The target is a DinB-like domain-containing protein from the Bacillaceae, a family of bacteria.

Its binding site spans several helices and nearby loops, mixing hydrophobic patches with histidines and charged side chains. The binder is a 73-residue minibinder that meets this surface with three helices.

Target sequence: MEFFCSFLTKDETVLIKPISTGKWSIKEIIGHIYFWDLFLLENMVPEMKDNSVLPDFPDHDTYNQKAIESIESFRDSHSLLEEFVITRNKLMDKMESLDQEVTFTIGKNKRNYTPESFLRMFVEHDMHHMEQIKSLTD

Starting binder sequence: LSVFLDAEGDGFLKFVLKMMREGEPENLSEEEKAIKAEVERQLRKTANFSLSDLLELFKEFYDFLVSRIRGRQ

Structure prediction before any mutation:
Amino acid sequence: MEFFCSFLTKDETVLIKPISTGKWSIKEIIGHIYFWDLFLLENMVPEMKDNSVLPDFPDHDTYNQKAIESIESFRDSHSLLEEFVITRNKLMDKMESLDQEVTFTIGKNKRNYTPESFLRMFVEHDMHHMEQIKSLTD
Amino acid sequence: LSVFLDAEGDGFLKFVLKMMREGEPENLSEEEKAIKAEVERQLRKTANFSLSDLLELFKEFYDFLVSRIRGRQ
């Protein structure tokens, strides 16, 4: 493959266009996932120790609104994608390094999670968005 | 069906986080019932996956995004 391939061979105007009326654009979906990955990496994964209690998740709607507003601080979709890839790789490395037998709870919920059952919830979120993006391109 | 609701405010993740924070929710609207069913359906797909399997899916998703940004299928 030509190493000159641009991450943004698609026009930036395509990437910032809502996928349909009143919906997020591709850039916004990437930013949404990026900021949740960042939250996990900074606040949840470091606390994944046996019998620990992880912090509560922030209010979903408030966090998403802040995330969407924050993508405007990126120069373009390419810059955002680069940060997403860096953060996702760090998150994957940290999760892989964890003792897989630890169990923990989240906030006030008494349900036990392991690194695996925790990650599964976010993998399903990724798959949801992948289906969404695929439907745009058929 | 419930998928389009997620695109406006990510109702899928909102429901997932509510479950993780509070446990089984009560008094669901019809919209929330549809989201719950979709979440449960997707969770069953990976029910037997190891952490390594899940990390591989995490990587596949970002490879997919990189591919789409570059203008490929």

Every structure here is predicted, and every binding outcome is computed from those structures rather than measured. Each variant is made from, and compared with, the best design so far, called the template.

## Variant 1: Met19Asn/Phe58Trp

Q: With Met19Asn/Phe58Trp, would the binder hold the target more firmly?

A: No, less firmly, by prediction. In the template, binder Phe58 nestles among target residues including Leu91, Met92, Leu119 and Phe122, while binder Met19 only grazes the surface. The variant cannot be placed reliably on the target. Tryptophan may be too bulky here, but either edit could be responsible.

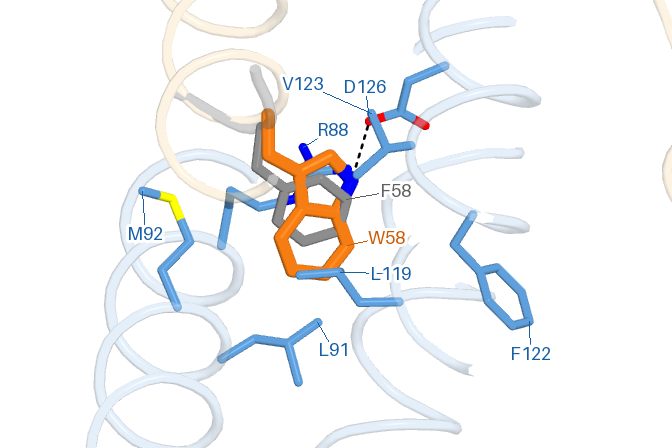
Phe58Trp, with the old side chain gray, the new one orange and target residues including Leu91, Met92 and Phe122 blue. The close-ups each come from a single predicted structure, whose polar contacts are dashed; only those that persist from model to model count as bonds in the text.

## Variant 2: Arg68Leu

Q: Does Arg68Leu bind better or worse than the template?

A: Better; predicted binding improves. On the binder's third helix, arginine rests against target Thr137, whereas leucine meets target Ile26. A hydrophobic side chain probably suits that nonpolar neighbor better than a charged one. This variant becomes the template.

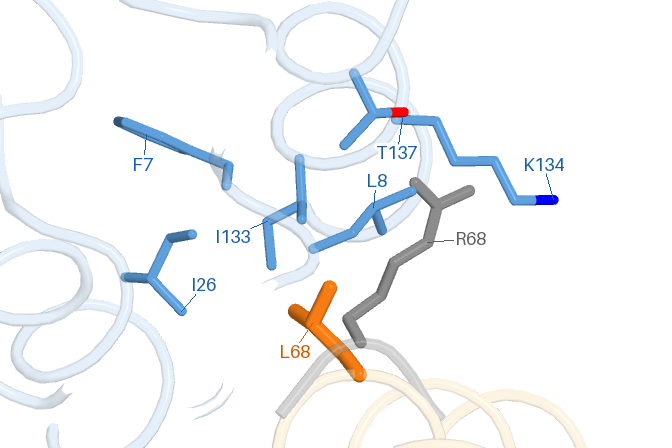
Arg68Leu beside target Ile26, Ile133 and Thr137.

## Variant 3: Leu13Tyr

Q: After Leu13Tyr, does binding go down?

A: Yes, it is predicted to fall sharply. Leu13, on the binder's first helix, fits against target Trp36, His60 and His125. No dependable arrangement emerges with tyrosine, suggesting that its larger ring and hydroxyl fit poorly among these target rings.

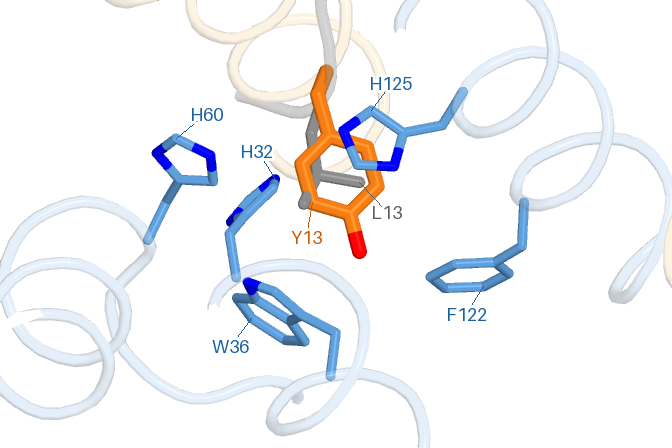
Leu13Tyr among target Trp36, His60 and His125.

## Variant 4: Arg21His/Gly71Glu

Q: How does Arg21His/Gly71Glu change binding?

A: It leaves predicted binding about as is, so the template stays. Binder His21 keeps arginine's contact with target Phe57 and adds Ile106. Binder position 71, in the tail, merely trades a glancing touch on target Lys10 for one on Thr9.

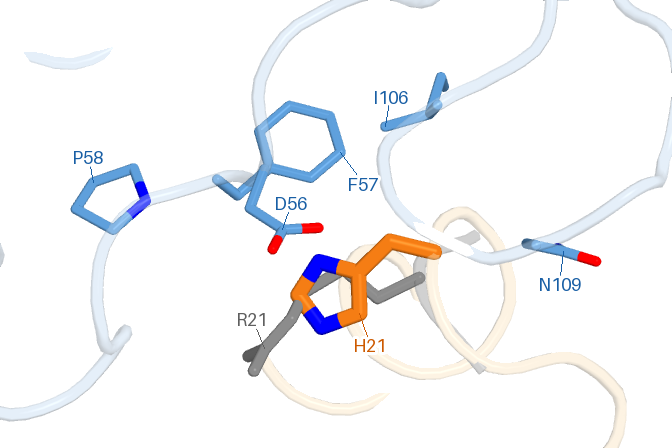
Arg21His near target Phe57 and Ile106.

## Variant 5: Arg21Trp/Phe61Asn

Q: Would Arg21Trp/Phe61Asn give a firmer hold?

A: No, the modelled hold is far weaker. Binder Phe61 lies against target Ile33, Asp126, His129 and Met130. Asparagine hydrogen-bonds to Asp126 but gives up Ile33 and His129. Binder position 21 shifts from target Phe57 to Asp56, and binder Asp10 loses hydrogen bonds to target His125 and His129. Lost aromatic packing is a plausible cause, though neither edit is tested alone.

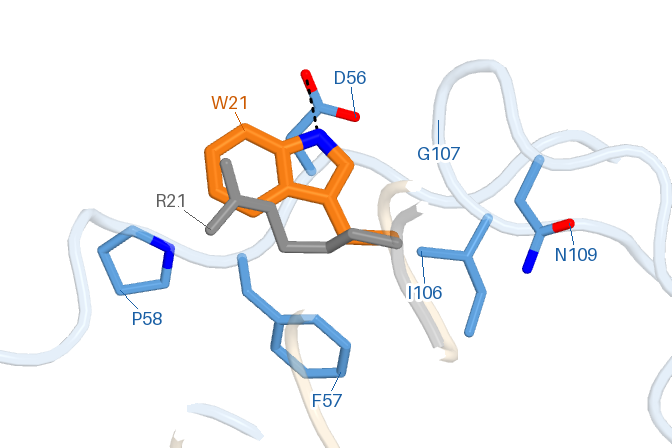
Arg21Trp near target Asp56 and Phe57.

## Variant 6: Phe12Ile/Phe49Tyr

Q: Is Phe12Ile/Phe49Tyr a better or worse binder?

A: Neither; the prediction is about the same. Binder Phe12 covers target Glu124, His125 and His128, while isoleucine only brushes His128. Binder Tyr49 makes a backbone hydrogen bond with target Arg120, so gains may offset losses. Neither edit is kept.

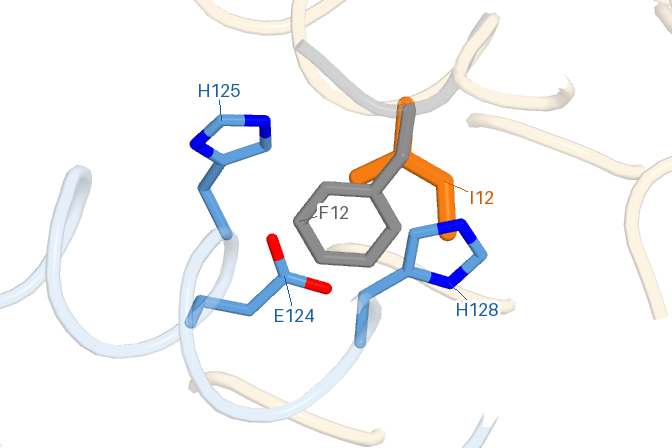
Phe12Ile beside target Glu124, His125 and His128.

## Variant 7: Met20Phe/Arg21His

Q: Does binding drop after Met20Phe/Arg21His?

A: No, computed binding stays level. At binder position 20, phenylalanine meets the same hydrophobic patch as methionine, including target Phe57, Ile106 and Met121, so the ring appears to add little. Binder His21 leans on target Asp56 in place of Phe57.

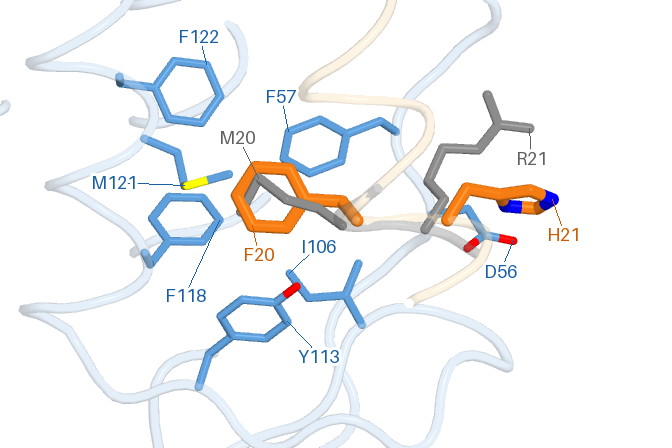
Met20Phe/Arg21His with target Asp56, Phe57, Ile106 and Met121.

## Variant 8: Ser2Asn/Lys14Tyr

Q: What does Ser2Asn/Lys14Tyr do to binding?

A: It leaves predicted binding essentially unchanged. Binder position 2 has no lasting target contact either way. Binder Tyr14 keeps lysine's packing and backbone hydrogen bond with target His60 but loses the salt bridge to Asp61, which therefore seems dispensable.

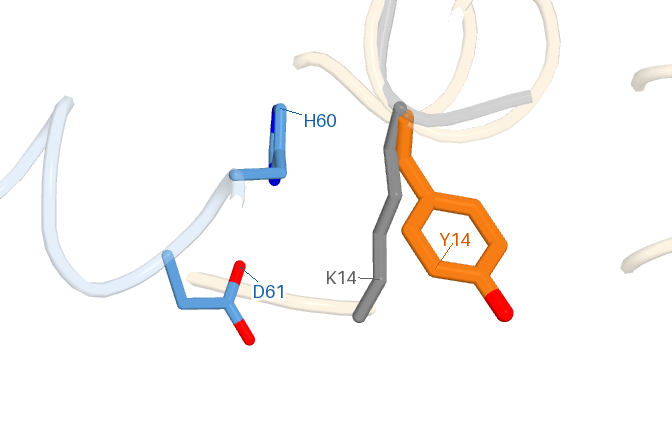
Lys14Tyr beside target His60 and Asp61.

## Variant 9: Lys14Glu/Phe58Ala

Q: Would the binder grip more firmly with Lys14Glu/Phe58Ala?

A: No, about as firmly as before in the model. Binder Glu14 puts a negative charge near target Asp61, and binder Ala58 loses most of phenylalanine's packing, keeping target Met92 and a backbone hydrogen bond to Arg88. Both look costly. Binder Glu38 gains a hydrogen bond to target His128, but the contacts do not really explain this tolerance.

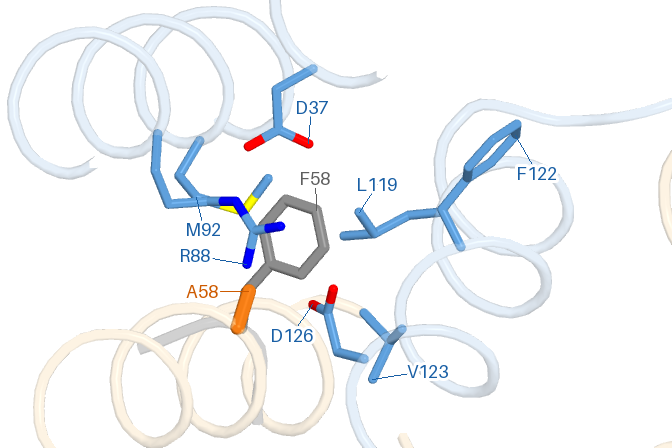
Phe58Ala among target Arg88, Met92, Leu119 and Phe122.

## Variant 10: Ala7Glu

Q: I'm considering ordering the Ala7Glu variant. Does it bind the target better or worse than the template?

A: Neither; it is predicted to be about the same. Ala7, in a binder loop, makes a backbone hydrogen bond with target Lys23. Glutamate only skims that lysine, forming no salt bridge despite their opposite charges.

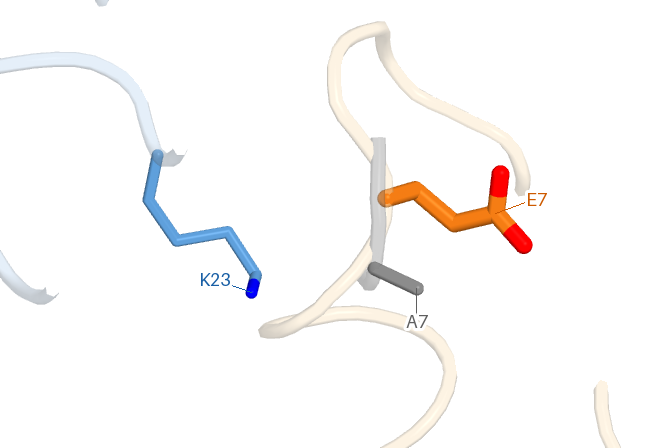
Ala7Glu beside target Lys23.

## Variant 11: Leu54Arg/Gly71Ala

Q: After Leu54Arg/Gly71Ala, does binding go down?

A: Yes, predicted binding goes down. Binder Leu54 touches target Glu116, Leu119, Arg120 and Val123. Arginine gains a salt bridge to Glu116, but loses both hydrophobic partners and sits near positively charged Arg120, probably a poor trade. The accompanying binder Ala71 hardly reaches the target.

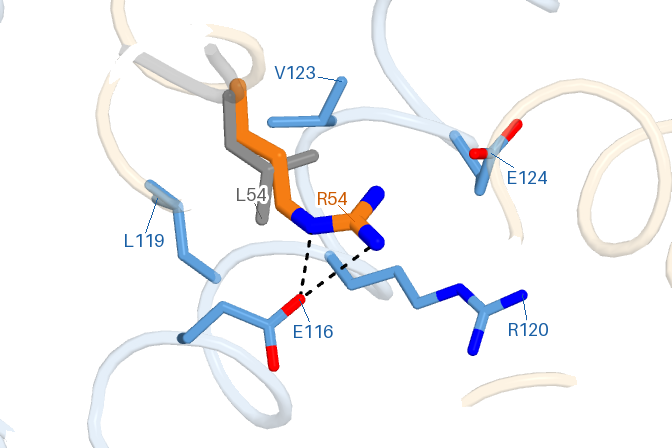
Leu54Arg among target Glu116, Leu119, Arg120 and Val123.

## Variant 12: Leu55Pro/Arg70Met

Q: How does Leu55Pro/Arg70Met affect binding?

A: It severely erodes predicted binding. In the template, binder Leu55 sits on target Met92, Glu96 and Leu119, and binder Arg70 on target Leu81. The variant yields no trustworthy complex. Proline lacks the backbone hydrogen that helices rely on and may distort the binder's third helix, though its effect is not isolated.

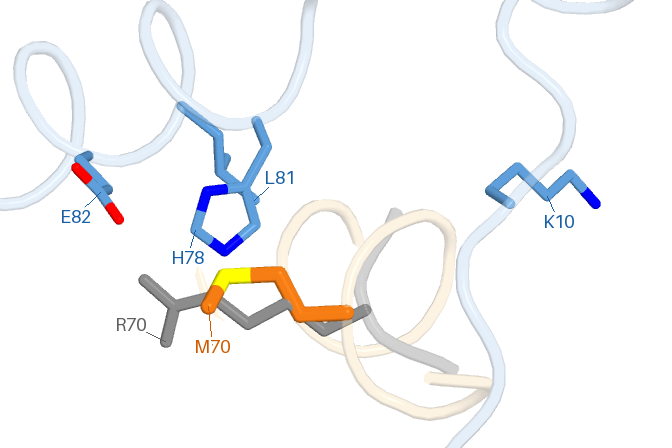
Arg70Met near target His78, Leu81 and Glu82.

## Variant 13: Ser2His/Leu54Tyr

Q: Would Ser2His/Leu54Tyr hold the target more firmly?

A: No, less firmly, as modelled. Binder Tyr54 keeps leucine's target partners, and binder position 2 still has no steady ones. However, binder Leu43 and Thr46 lose contacts with target Glu124, so the larger ring may nudge the second helix out of place.

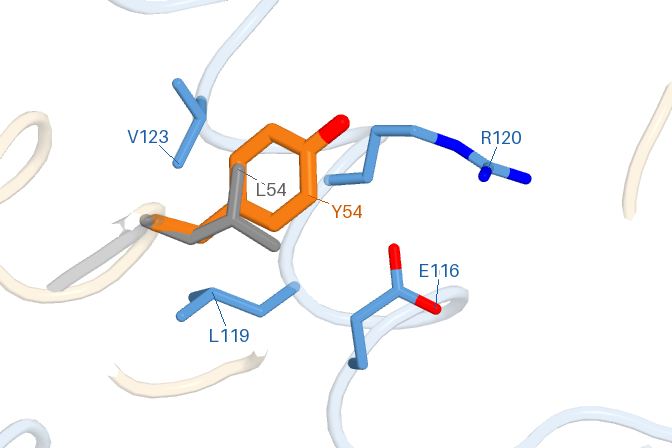
Leu54Tyr among target Glu116, Leu119, Arg120 and Val123.

## Variant 14: Leu55His/Leu65Met

Q: Does Leu55His/Leu65Met bind better or worse?

A: Far worse; predicted binding drops steeply. Binder Leu55 normally meets target Met92 and Leu119, and binder Leu65 meets target Ile30 and Phe84. The variant's placement is too uncertain to read new contacts. Histidine, like proline, may be a poor substitute for leucine's hydrophobic packing, although methionine could contribute too.

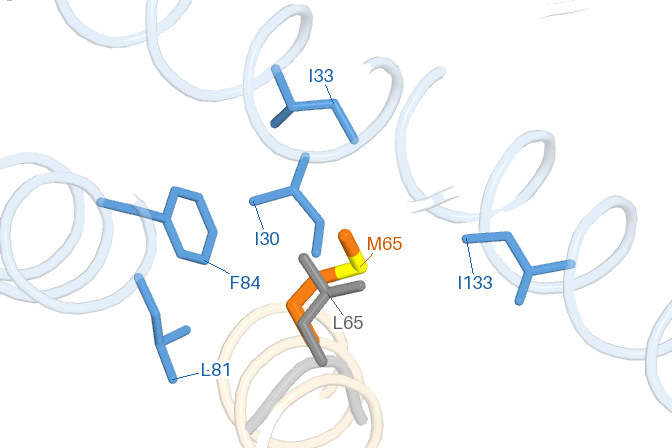
Leu65Met among target Ile30, Ile33 and Phe84.

## Variant 15: Phe64Val

Q: Does binding fall after Phe64Val?

A: Yes, computed binding falls a long way. Binder Phe64 spreads across target Met130, Ile133 and Lys134, whereas valine scarcely reaches Met130. Binder Phe61 also loses target His129. This lone edit suggests the patch needs a large hydrophobic side chain to cover it.

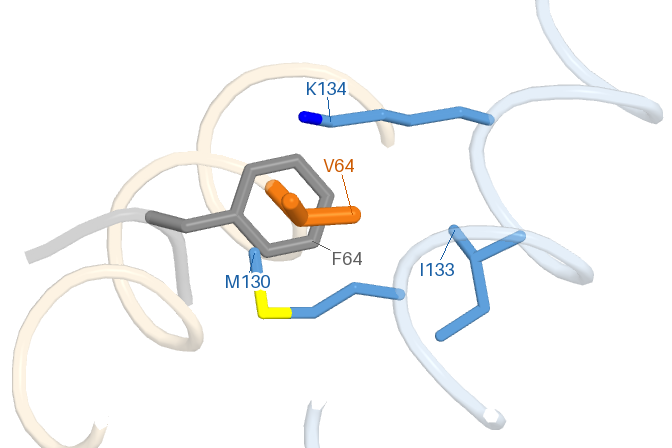
Phe64Val beside target Met130, Ile133 and Lys134.

## Variant 16: Tyr62Arg/Arg70Ile

Q: How does Tyr62Arg/Arg70Ile change binding?

A: It boosts predicted binding. Binder Arg62 loses target Met92 but preserves tyrosine's contacts with Phe84, Val85 and Arg88 and its hydrogen bond to Asn89. Arginine's long stem and polar tip can plausibly do both jobs. At binder position 70, isoleucine meets target Leu8 in place of Leu81, pairing two hydrophobic side chains. The credit cannot be divided, and both edits enter the template.

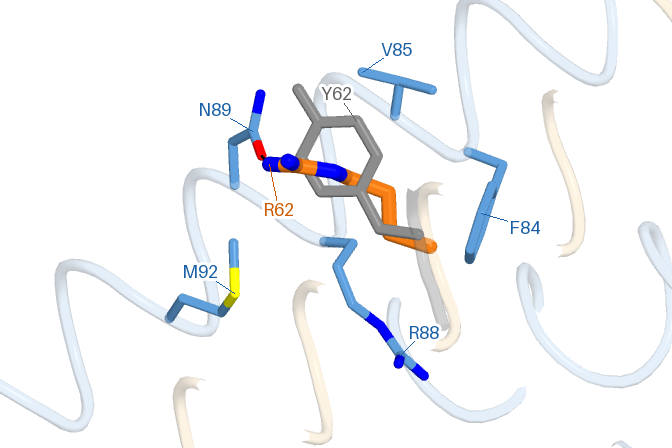
Tyr62Arg among target Phe84, Val85, Arg88 and Asn89.

## Variant 17: Met20Val/Leu43Arg

Q: With Met20Val/Leu43Arg, would the binder hold on more firmly?

A: Yes, more firmly, by prediction. Binder Val20 covers less than methionine but retains target Phe57, Ile106 and Met121. On the binder's second helix, Leu43 lies against target Arg120 and Glu124; arginine gives up the former and forms a salt bridge with the latter. That pairing may outweigh repulsion from nearby target Arg111, though either edit could drive the gain. Both are kept.

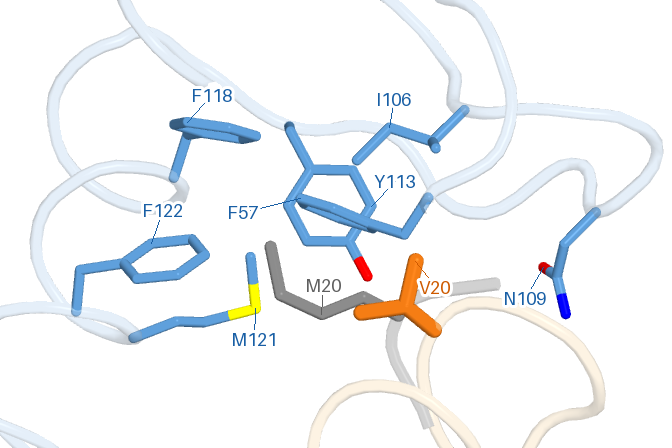
Met20Val among target Phe57, Ile106 and Met121.

## What the target wants

The best design overall carries Met20Val/Leu43Arg/Tyr62Arg/Arg68Leu/Arg70Ile. It has a confidently modelled interface and is predicted to bind far better than the start.

Final binder sequence: LSVFLDAEGDGFLKFVLKMVREGEPENLSEEEKAIKAEVERQRRKTANFSLSDLLELFKEFRDFLVSLIIGRQ

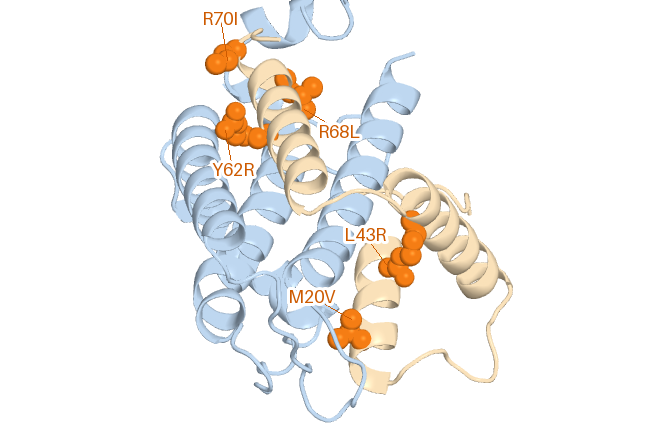
The final complex, with the target pale blue, the binder pale orange and side chains that differ from the start as orange spheres.

The predictions favor a hydrophobic face on the binder's third helix. The clearest evidence supports a large side chain like Phe64 over target Met130 and Ile133, and binder Leu68 against target Ile26. Paired edits also support keeping binder Leu54, Leu55 and Phe61. On the first helix, Leu13 is favored against target Trp36, His60 and His125, beside binder Asp10, which hydrogen-bonds to target histidines but is never edited.

Charge appears welcome where it finds a partner while keeping some hold on the surface, as binder Arg43 does with target Glu124 and binder Arg62 with target Asn89. These are favored together with binder Val20 and Ile70, respectively. Binder positions 7, 12, 14, 20, 21 and 49 show some latitude, and even position 58 accepts alanine in the pairing tried, so many contacts need not make a residue essential.

The predictions argue against shrinking binder position 64 or putting tyrosine at 13. Less directly, they also disfavor arginine or tyrosine at 54, proline or histidine at 55, tryptophan at 58 and a small polar residue at 61.